Student: A tryptophan sits on a helix of the spore coat protein GerQ from Paenibacillus cellulosilyticus, and a 63-residue minibinder is modelled against it.

The target is: MGEAKRTIRRNEKRRRNRNRIRMMGYQRWLQSVRGNLATFYMTYPNNSQWNARSFTGVIVSTGKDHVVIQDEATGRTEMLLYRNLDYVTIDLIF

The starting binder is: DEEEFYAILFFVEEDDGRIVLNVVVSVSEEADDEDIKEILELIKELKEKIGAKKVRLELYKED

Predicted starting complex, target first:
């Protein structure tokens, strides 16, 4: 229980920034692994023909609500919104 | 309960005759840059210890 109290105090310090998008934790992770090949599994609920799709590419850059990847097979650059992202798998090379 | 540790799942599988280390991390917990660096270093150490040829990192959000 002591660790729980310490955790609550750290979260309360972050409460001043609570209106920031906490659920956008993807940005820091993806920024840390830029240059790696990744596959993004997306769901677009309002698109009856195209509601689930995956995108594979090299992670180029990240923003607060999106990631940019480059599809090596087509050369296409794609911007993917985190709000539609179910999960991502990244091939890590150290 | 895990101020210092995020929910991380590790499992090993075989792909094309080679050991693959899979790591699954929830991004629903806030992680600063130092937390992420520490986790990536841990993954690298584990990869070397088990002799994995590939590391696959999965990121997901619970809500």
């Amino acid at each position: 229980m002591g660790e729980a109290k310490r955790t609550i105090r750290r979260n309360e310090k972050r409460r001043r920034n609570r209106n920031r998008i906490r659920m956008m934790g993807y940005q820091r992770w993806l920024q840390s692994v830029r240059g790696n090949l990744a596959t993004f599994y997306m769901t677009y609920p309002n698109n009856s023909q195209w509601n689930a799709r995956s995108f594979t590419g090299v992670i180029v850059s990240t923003g607060k609500d999106h990631v940019v990847i480059q599809d090596e097979a087509t050369g296409r650059t794609e911007m993917l919104l985190y709000r539609n992202l179910d999960y991502v798998t990244i091939d890590l090379i150290f | 309960d895990e101020e210092e540790f995020y929910a991380i799942l590790f499992f090993v599988e075989e792909d094309d005759g080679r050991i693959v280390l899979n790591v699954v991390v929830s991004v629903s917990e806030e992680a600063d840059d130092e937390d992420i660096k520490e986790i990536l270093e841990l993954i690298k150490e584990l990869k070397e210890k088990i002799g994995a040829k590939k590391v696959r990192l999965e990121l997901y959000k619970e809500d």

How do they meet?

Tutor: All structures and outcomes here are computed, so experiments might tell a different story. That tryptophan, target Trp29, is surrounded by binder Val25, Val27, Ile36, Ile39, Leu40, Leu57 and Leu59. The binder's third strand pairs with the target backbone at Val88, Ile90 and Leu92, and its helix lies against target Phe94. Each variant is built on and compared with the template, the best design so far.

Student: With V55W in the binder, is the complex more or less stable?

Tutor: Far less stable, by prediction. Binder Val55, on the third strand, forms a backbone hydrogen bond with target Leu92 and nestles against Leu92 and Phe94. The variant cannot be placed reliably; tryptophan is probably too bulky here. The template stays.

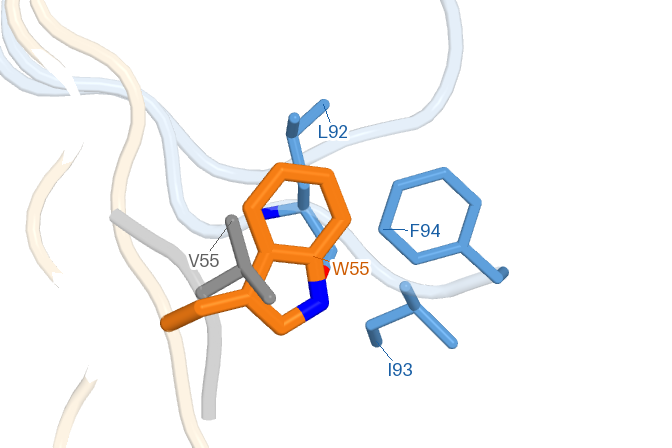
V55W beside target Leu92, Ile93 and Phe94, with the old side chain gray, the new one orange and target residues blue. Each close-up shows one of several predicted models, with close polar atoms joined by dashes; some don't hold up in repeat predictions, and the text doesn't count them.

Student: Does R56K tend to improve or spoil binding?

Tutor: It seems to do neither in the model, and is not kept. Binder Arg56, on the same strand, touches target Thr89 and forms a salt bridge with Asp91. Lysine only grazes target Ile90 and Asp91 in a shifted pose, suggesting that the bridge contributes little.

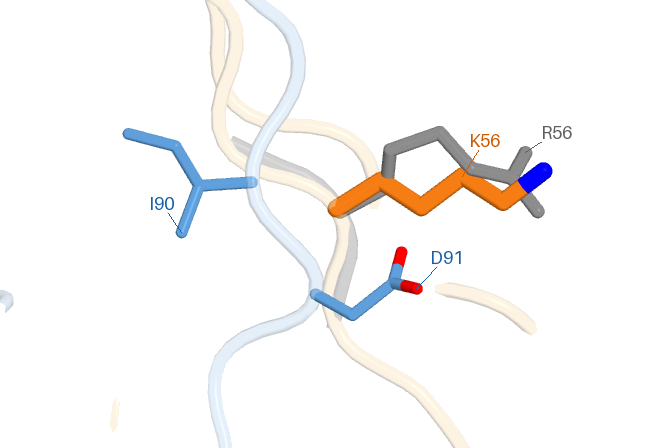
R56K with target Ile90 and Asp91.

Student: Do E4K, D33T and L57G give stronger binding than the template?

Tutor: No, predicted binding weakens greatly, with no dependable pose. Binder Glu4 has no lasting contact and Asp33 only brushes target Arg28, but Leu57 rests on target Trp29, Ile90 and Leu92. Glycine removes that hydrophobic side chain and loosens strands, making L57G the likeliest cause, though it is not isolated.

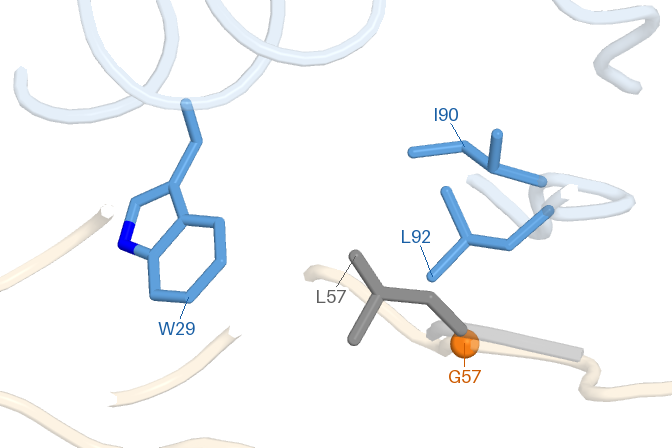
L57G with target Trp29, Ile90 and Leu92.

Student: What happens to the stability of the complex with E3L, E4F and I36E?

Tutor: It is predicted to fall sharply. Neither new loop residue holds on to the target. On the binder's helix, Ile36 touches target Arg28 and Trp29; glutamate forms a salt bridge with Arg28 but leaves Trp29, as does binder Val27 when the pose moves. A charge pair may be poor compensation for uncovering the ring.

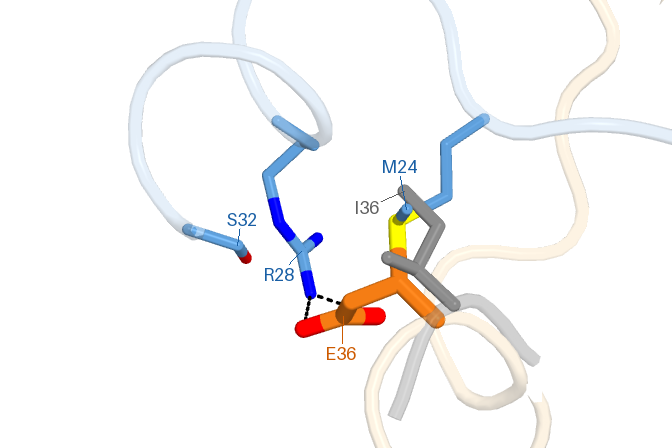
I36E with target Met24, Arg28 and Ser32.

Student: Do E3D, V55M and Y60E help or harm binding?

Tutor: They harm it badly in the model, and the contacts do not clearly say why. Binder Met55 keeps valine's partners, while positions 3 and 60 hardly engage the target before or after. As the pose shifts, binder Lys47 leaves target Phe94 and binder Lys61 gains a hydrogen bond to the backbone of target Leu85.

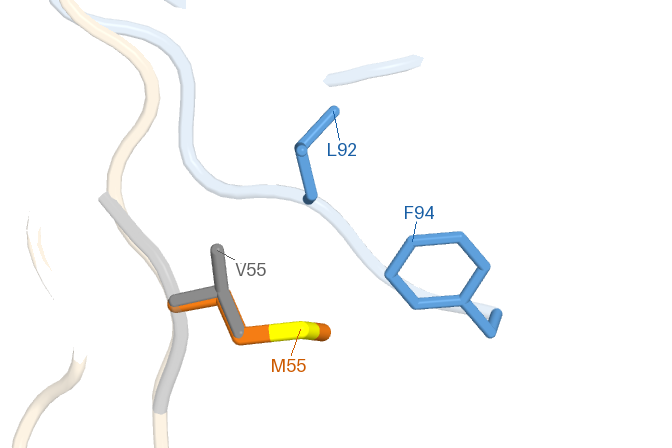
V55M with target Leu92 and Phe94.

Student: Is binding stronger with V25Y, K44Q and L59F?

Tutor: No, it is predicted to be much weaker, and no trustworthy pose emerges. In the template, binder Val25 on the second strand meets target Trp29, binder Lys44 meets target Phe94, and binder Leu59 fits among target Tyr26, Trp29, Val88 and Ile90. Two added rings may overcrowd the space around the tryptophan.

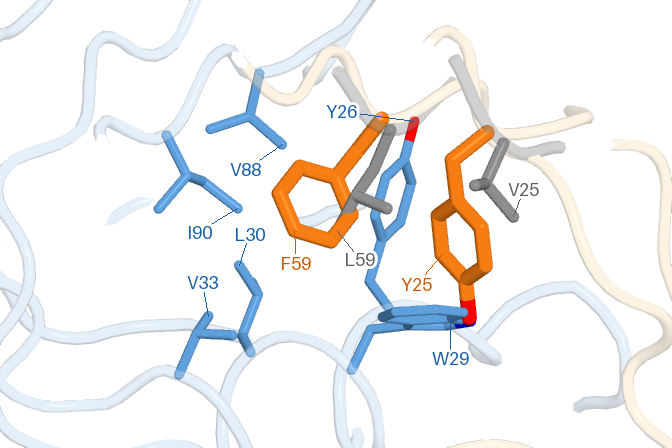
L59F and V25Y with target Tyr26, Trp29, Val88 and Ile90.

Student: Would V27I, L40F and R56Y make the complex more or less stable?

Tutor: Much less stable, as computed. Binder Ile27 keeps valine's partners, and Tyr56 touches target Asp91 without a salt bridge. Binder Phe40 reaches target Ser32 and Leu92 in addition to Trp29 and Val33. However, the binder moves, its Leu57 losing target Trp29 and its Leu59 losing target Tyr26. The extra bulk may pry the strand's leucines off the target helix.

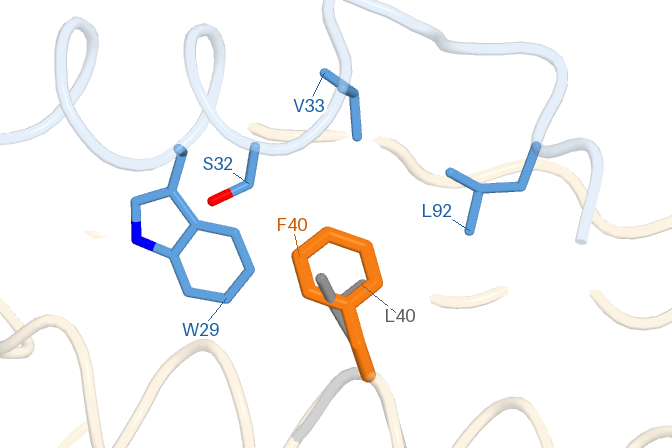
L40F with target Trp29, Ser32, Val33 and Leu92.

Student: Does E4M improve binding or spoil it?

Tutor: Neither, according to the prediction. This binder loop position makes no persistent target contact as glutamate or methionine, so the starting design remains the template.

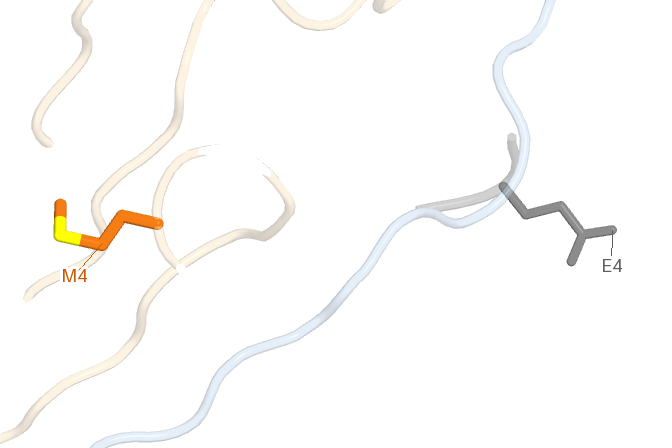
E4M, with no target residue near enough to draw.

Student: Does V27I alone strengthen binding?

Tutor: No, modelled binding weakens greatly. Binder Val27, in a loop, lies against target Gly25, Tyr26 and Trp29. Isoleucine loses Gly25 and the pose changes, bringing binder Glu4, Tyr6 and Asp35 against target Thr7, Ile8 and Arg10, respectively. Even one extra carbon seems hard to accommodate, which may also help explain the earlier variant containing V27I.

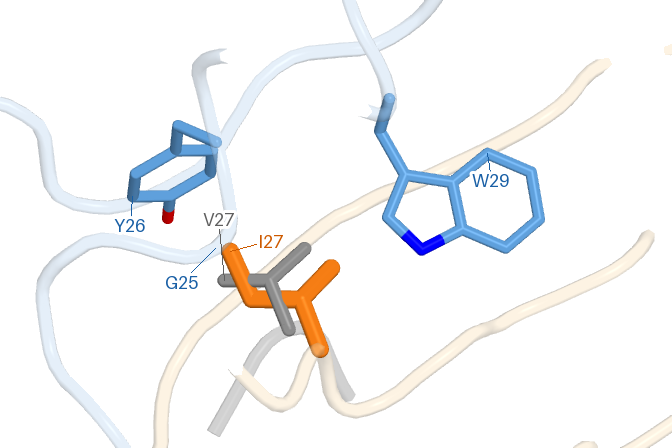
V27I with target Gly25, Tyr26 and Trp29.

Student: How stable is the complex with E3Q?

Tutor: About equally stable, by prediction, so it is not adopted. Binder Glu3 only skims target Thr7, and glutamine finds no regular partner in the shifted pose. There seems little to lose.

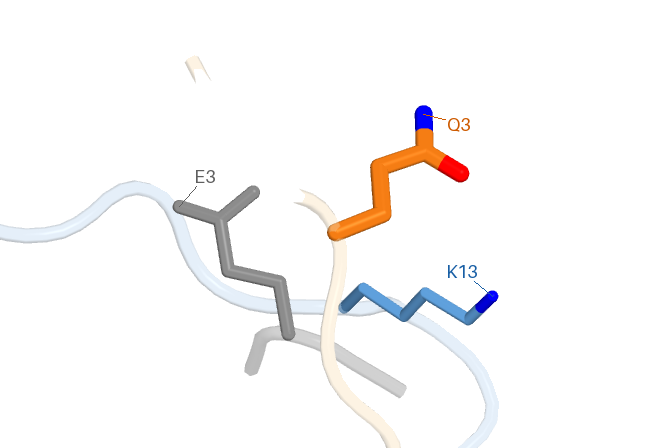
E3Q with target Lys13.

Student: Do E30D, K44R and L57Y tend to improve or spoil binding?

Tutor: They are predicted to spoil it severely. Binder Asp30 adds a salt bridge to target Arg22, and binder Arg44 stays on target Phe94. But binder Tyr57, while keeping its backbone bond, trades target Trp29 for Val33. The binder resettles, gaining loop contacts as its Leu40, Val55 and Leu59 lose target Trp29, Phe94 and Tyr26, respectively. Disturbed hydrophobic packing plausibly outweighs the gains.

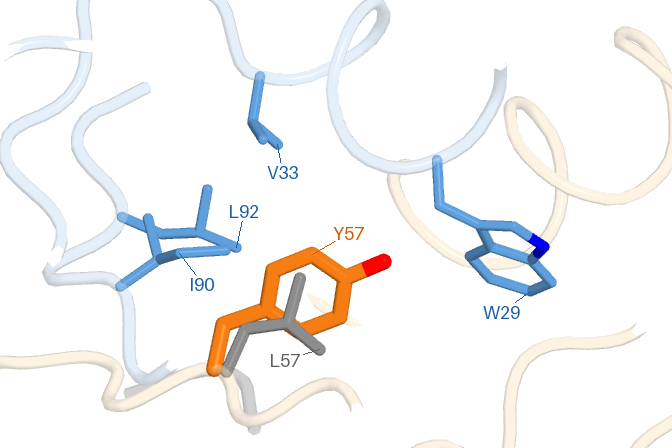
L57Y with target Trp29, Val33, Ile90 and Leu92.

Student: Do V27F, I39L and L57S bring stronger binding?

Tutor: No, expected binding is far weaker, and the binder's placement is uncertain. All three original side chains touch target Trp29. Phenylalanine may crowd it, and small, polar serine may leave it uncovered, but their effects cannot be separated.

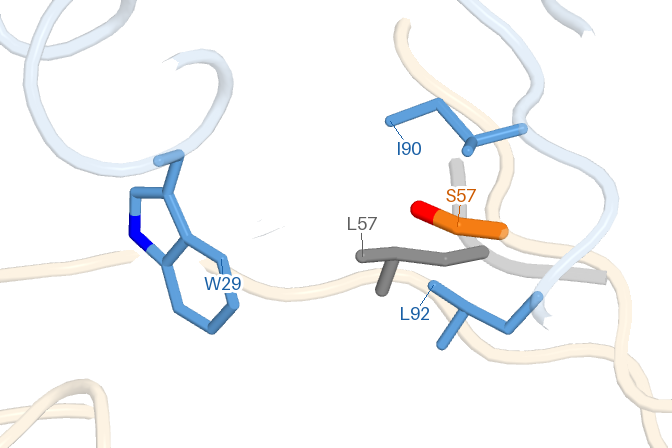
L57S with target Trp29, Ile90 and Leu92.

Student: If A31M goes in, is the complex more or less stable?

Tutor: More stable, the model predicts, and this variant becomes the template. Binder Ala31, in the loop before the helix, scarcely reaches target Arg28 and Trp29. Methionine settles against Trp29 as the pose adjusts. Its long, flexible, nonpolar side chain probably covers ring surface that alanine cannot.

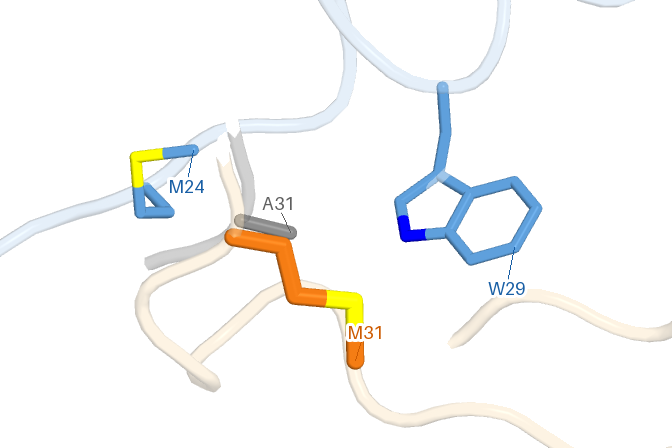
A31M with target Met24 and Trp29.

Student: Do Y6A, L9I and E34G help or hurt?

Tutor: They hurt predicted binding and are dropped. Binder Tyr6, on the first strand, shares a backbone hydrogen bond with target Ile8 and leans on Ile8 and Arg10; alanine keeps none of this in the altered pose. Binder position 9 stays marginal and position 34 stays off the target. Losing the tyrosine may be responsible, though glycine could also weaken the helix.

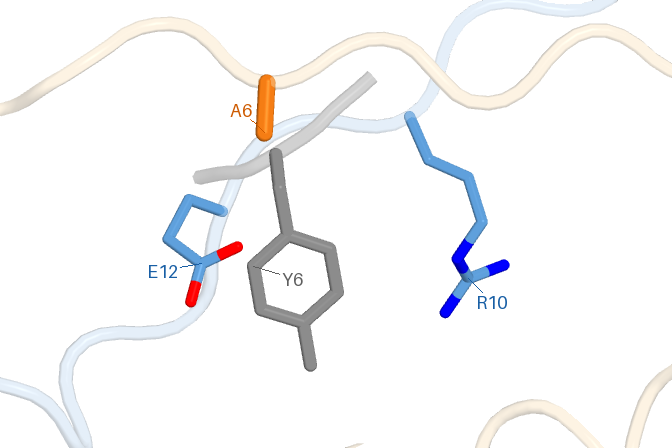
Y6A with target Arg10 and Glu12.

Student: Do E3N, E58L and K61Q give stronger binding than the template?

Tutor: Yes, stronger binding is predicted, and all three join A31M in the template. Binder Asn3 gives up a salt bridge that Glu3 makes with target Arg9 in the A31M pose, and binder Leu59 loses target Leu30. Binder Gln61 keeps the backbone hydrogen bond to target Tyr26. Binder Leu58 lies on target Tyr87 and Thr89, as glutamate does. Leucine may suit that ring and methyl group better, but no substitution can be credited alone.

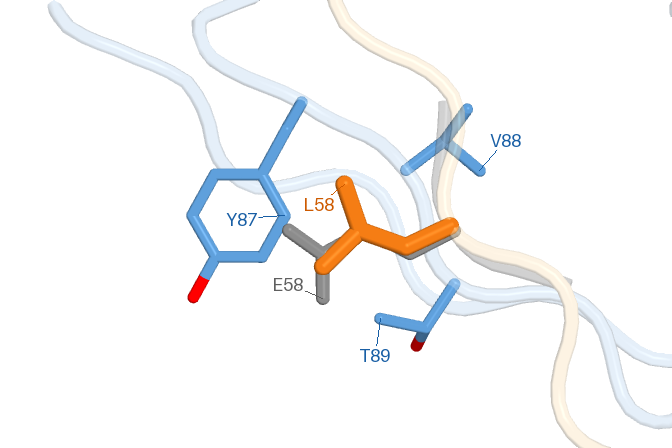
E58L with target Tyr87, Val88 and Thr89.

Student: Would S28D leave the complex more or less stable?

Tutor: About as stable in the model, so the template stands. Binder Ser28, in a loop, has no steady partner, whereas aspartate forms a salt bridge with target Arg22. The pose shifts, with binder Val27 and Leu59 gaining contacts and Gln61 rearranging against target Tyr26. The bridge may only repay the cost of taking its charges out of water.

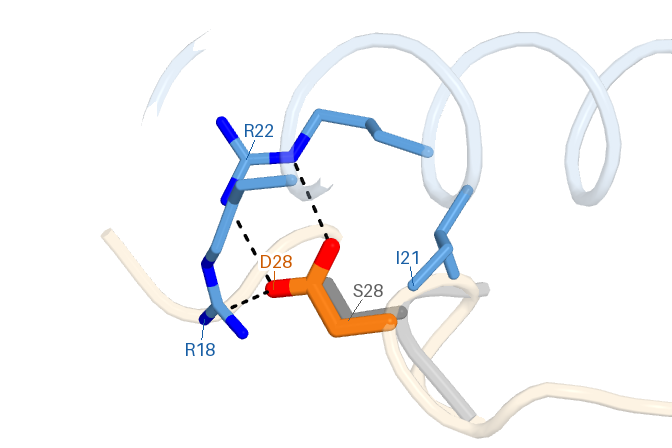
S28D with target Arg18, Ile21 and Arg22.

Student: Do D32K, I39L and K44Y improve or spoil binding?

Tutor: They spoil it in the prediction and are not kept. Binder position 32 still just brushes target Arg28, while Leu39 and Tyr44 retain contact with target Trp29 and Phe94, respectively. The pose moves, but these unchanged partners do not explain the loss.

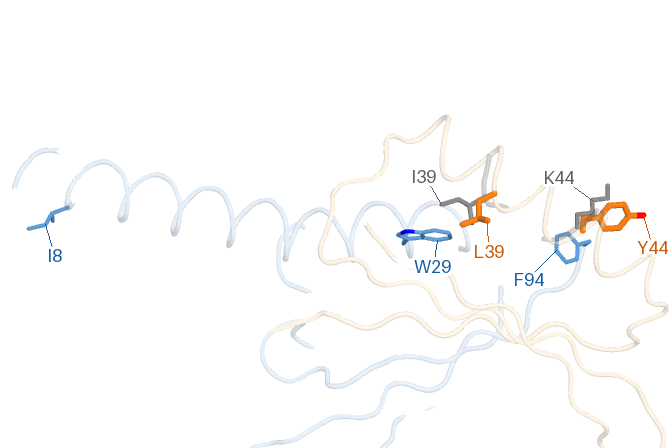
I39L and K44Y with target Ile8, Trp29 and Phe94.

Student: Which design comes out best overall?

Tutor: The one carrying E3N, A31M, E58L and K61Q. It is predicted to bind better than the start, with a confidently modelled interface.

Its sequence is: DENEFYAILFFVEEDDGRIVLNVVVSVSEEMDDEDIKEILELIKELKEKIGAKKVRLLLYQED

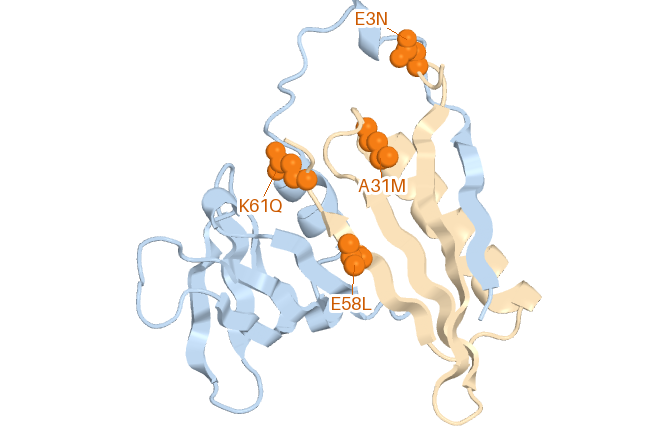
The whole final complex, with the target pale blue, the binder pale orange and the side chains from E3N, A31M, E58L and K61Q as orange spheres.

Student: What does this target want from a binder?

Tutor: The predictions favor a close-fitting, nonaromatic hydrophobic cup around target Trp29, made of binder Val25, Val27, Ile36, Ile39, Leu40, Leu57 and Leu59. Methionine at binder position 31 extends it, and is the only substitution that helps on its own. They also favor a paired strand, with binder Val55, Leu57 and Leu59 bonded to the backbone of target Leu92, Ile90 and Val88. Around this core, binder Ile43, Lys44 and Lys47 cover target Phe94, while binder Leu58 and Tyr6 appear useful, on evidence from combined substitutions only.

The predictions argue against enlarging binder Val27 or putting tryptophan at 55. Less directly, they discourage shrinking Leu57, placing a charge at 36, or adding aromatic rings at 25, 40, 57 or 59. Salt bridges at the rim seem to add little predicted affinity, and are a poor trade for snug packing around the target's tryptophan.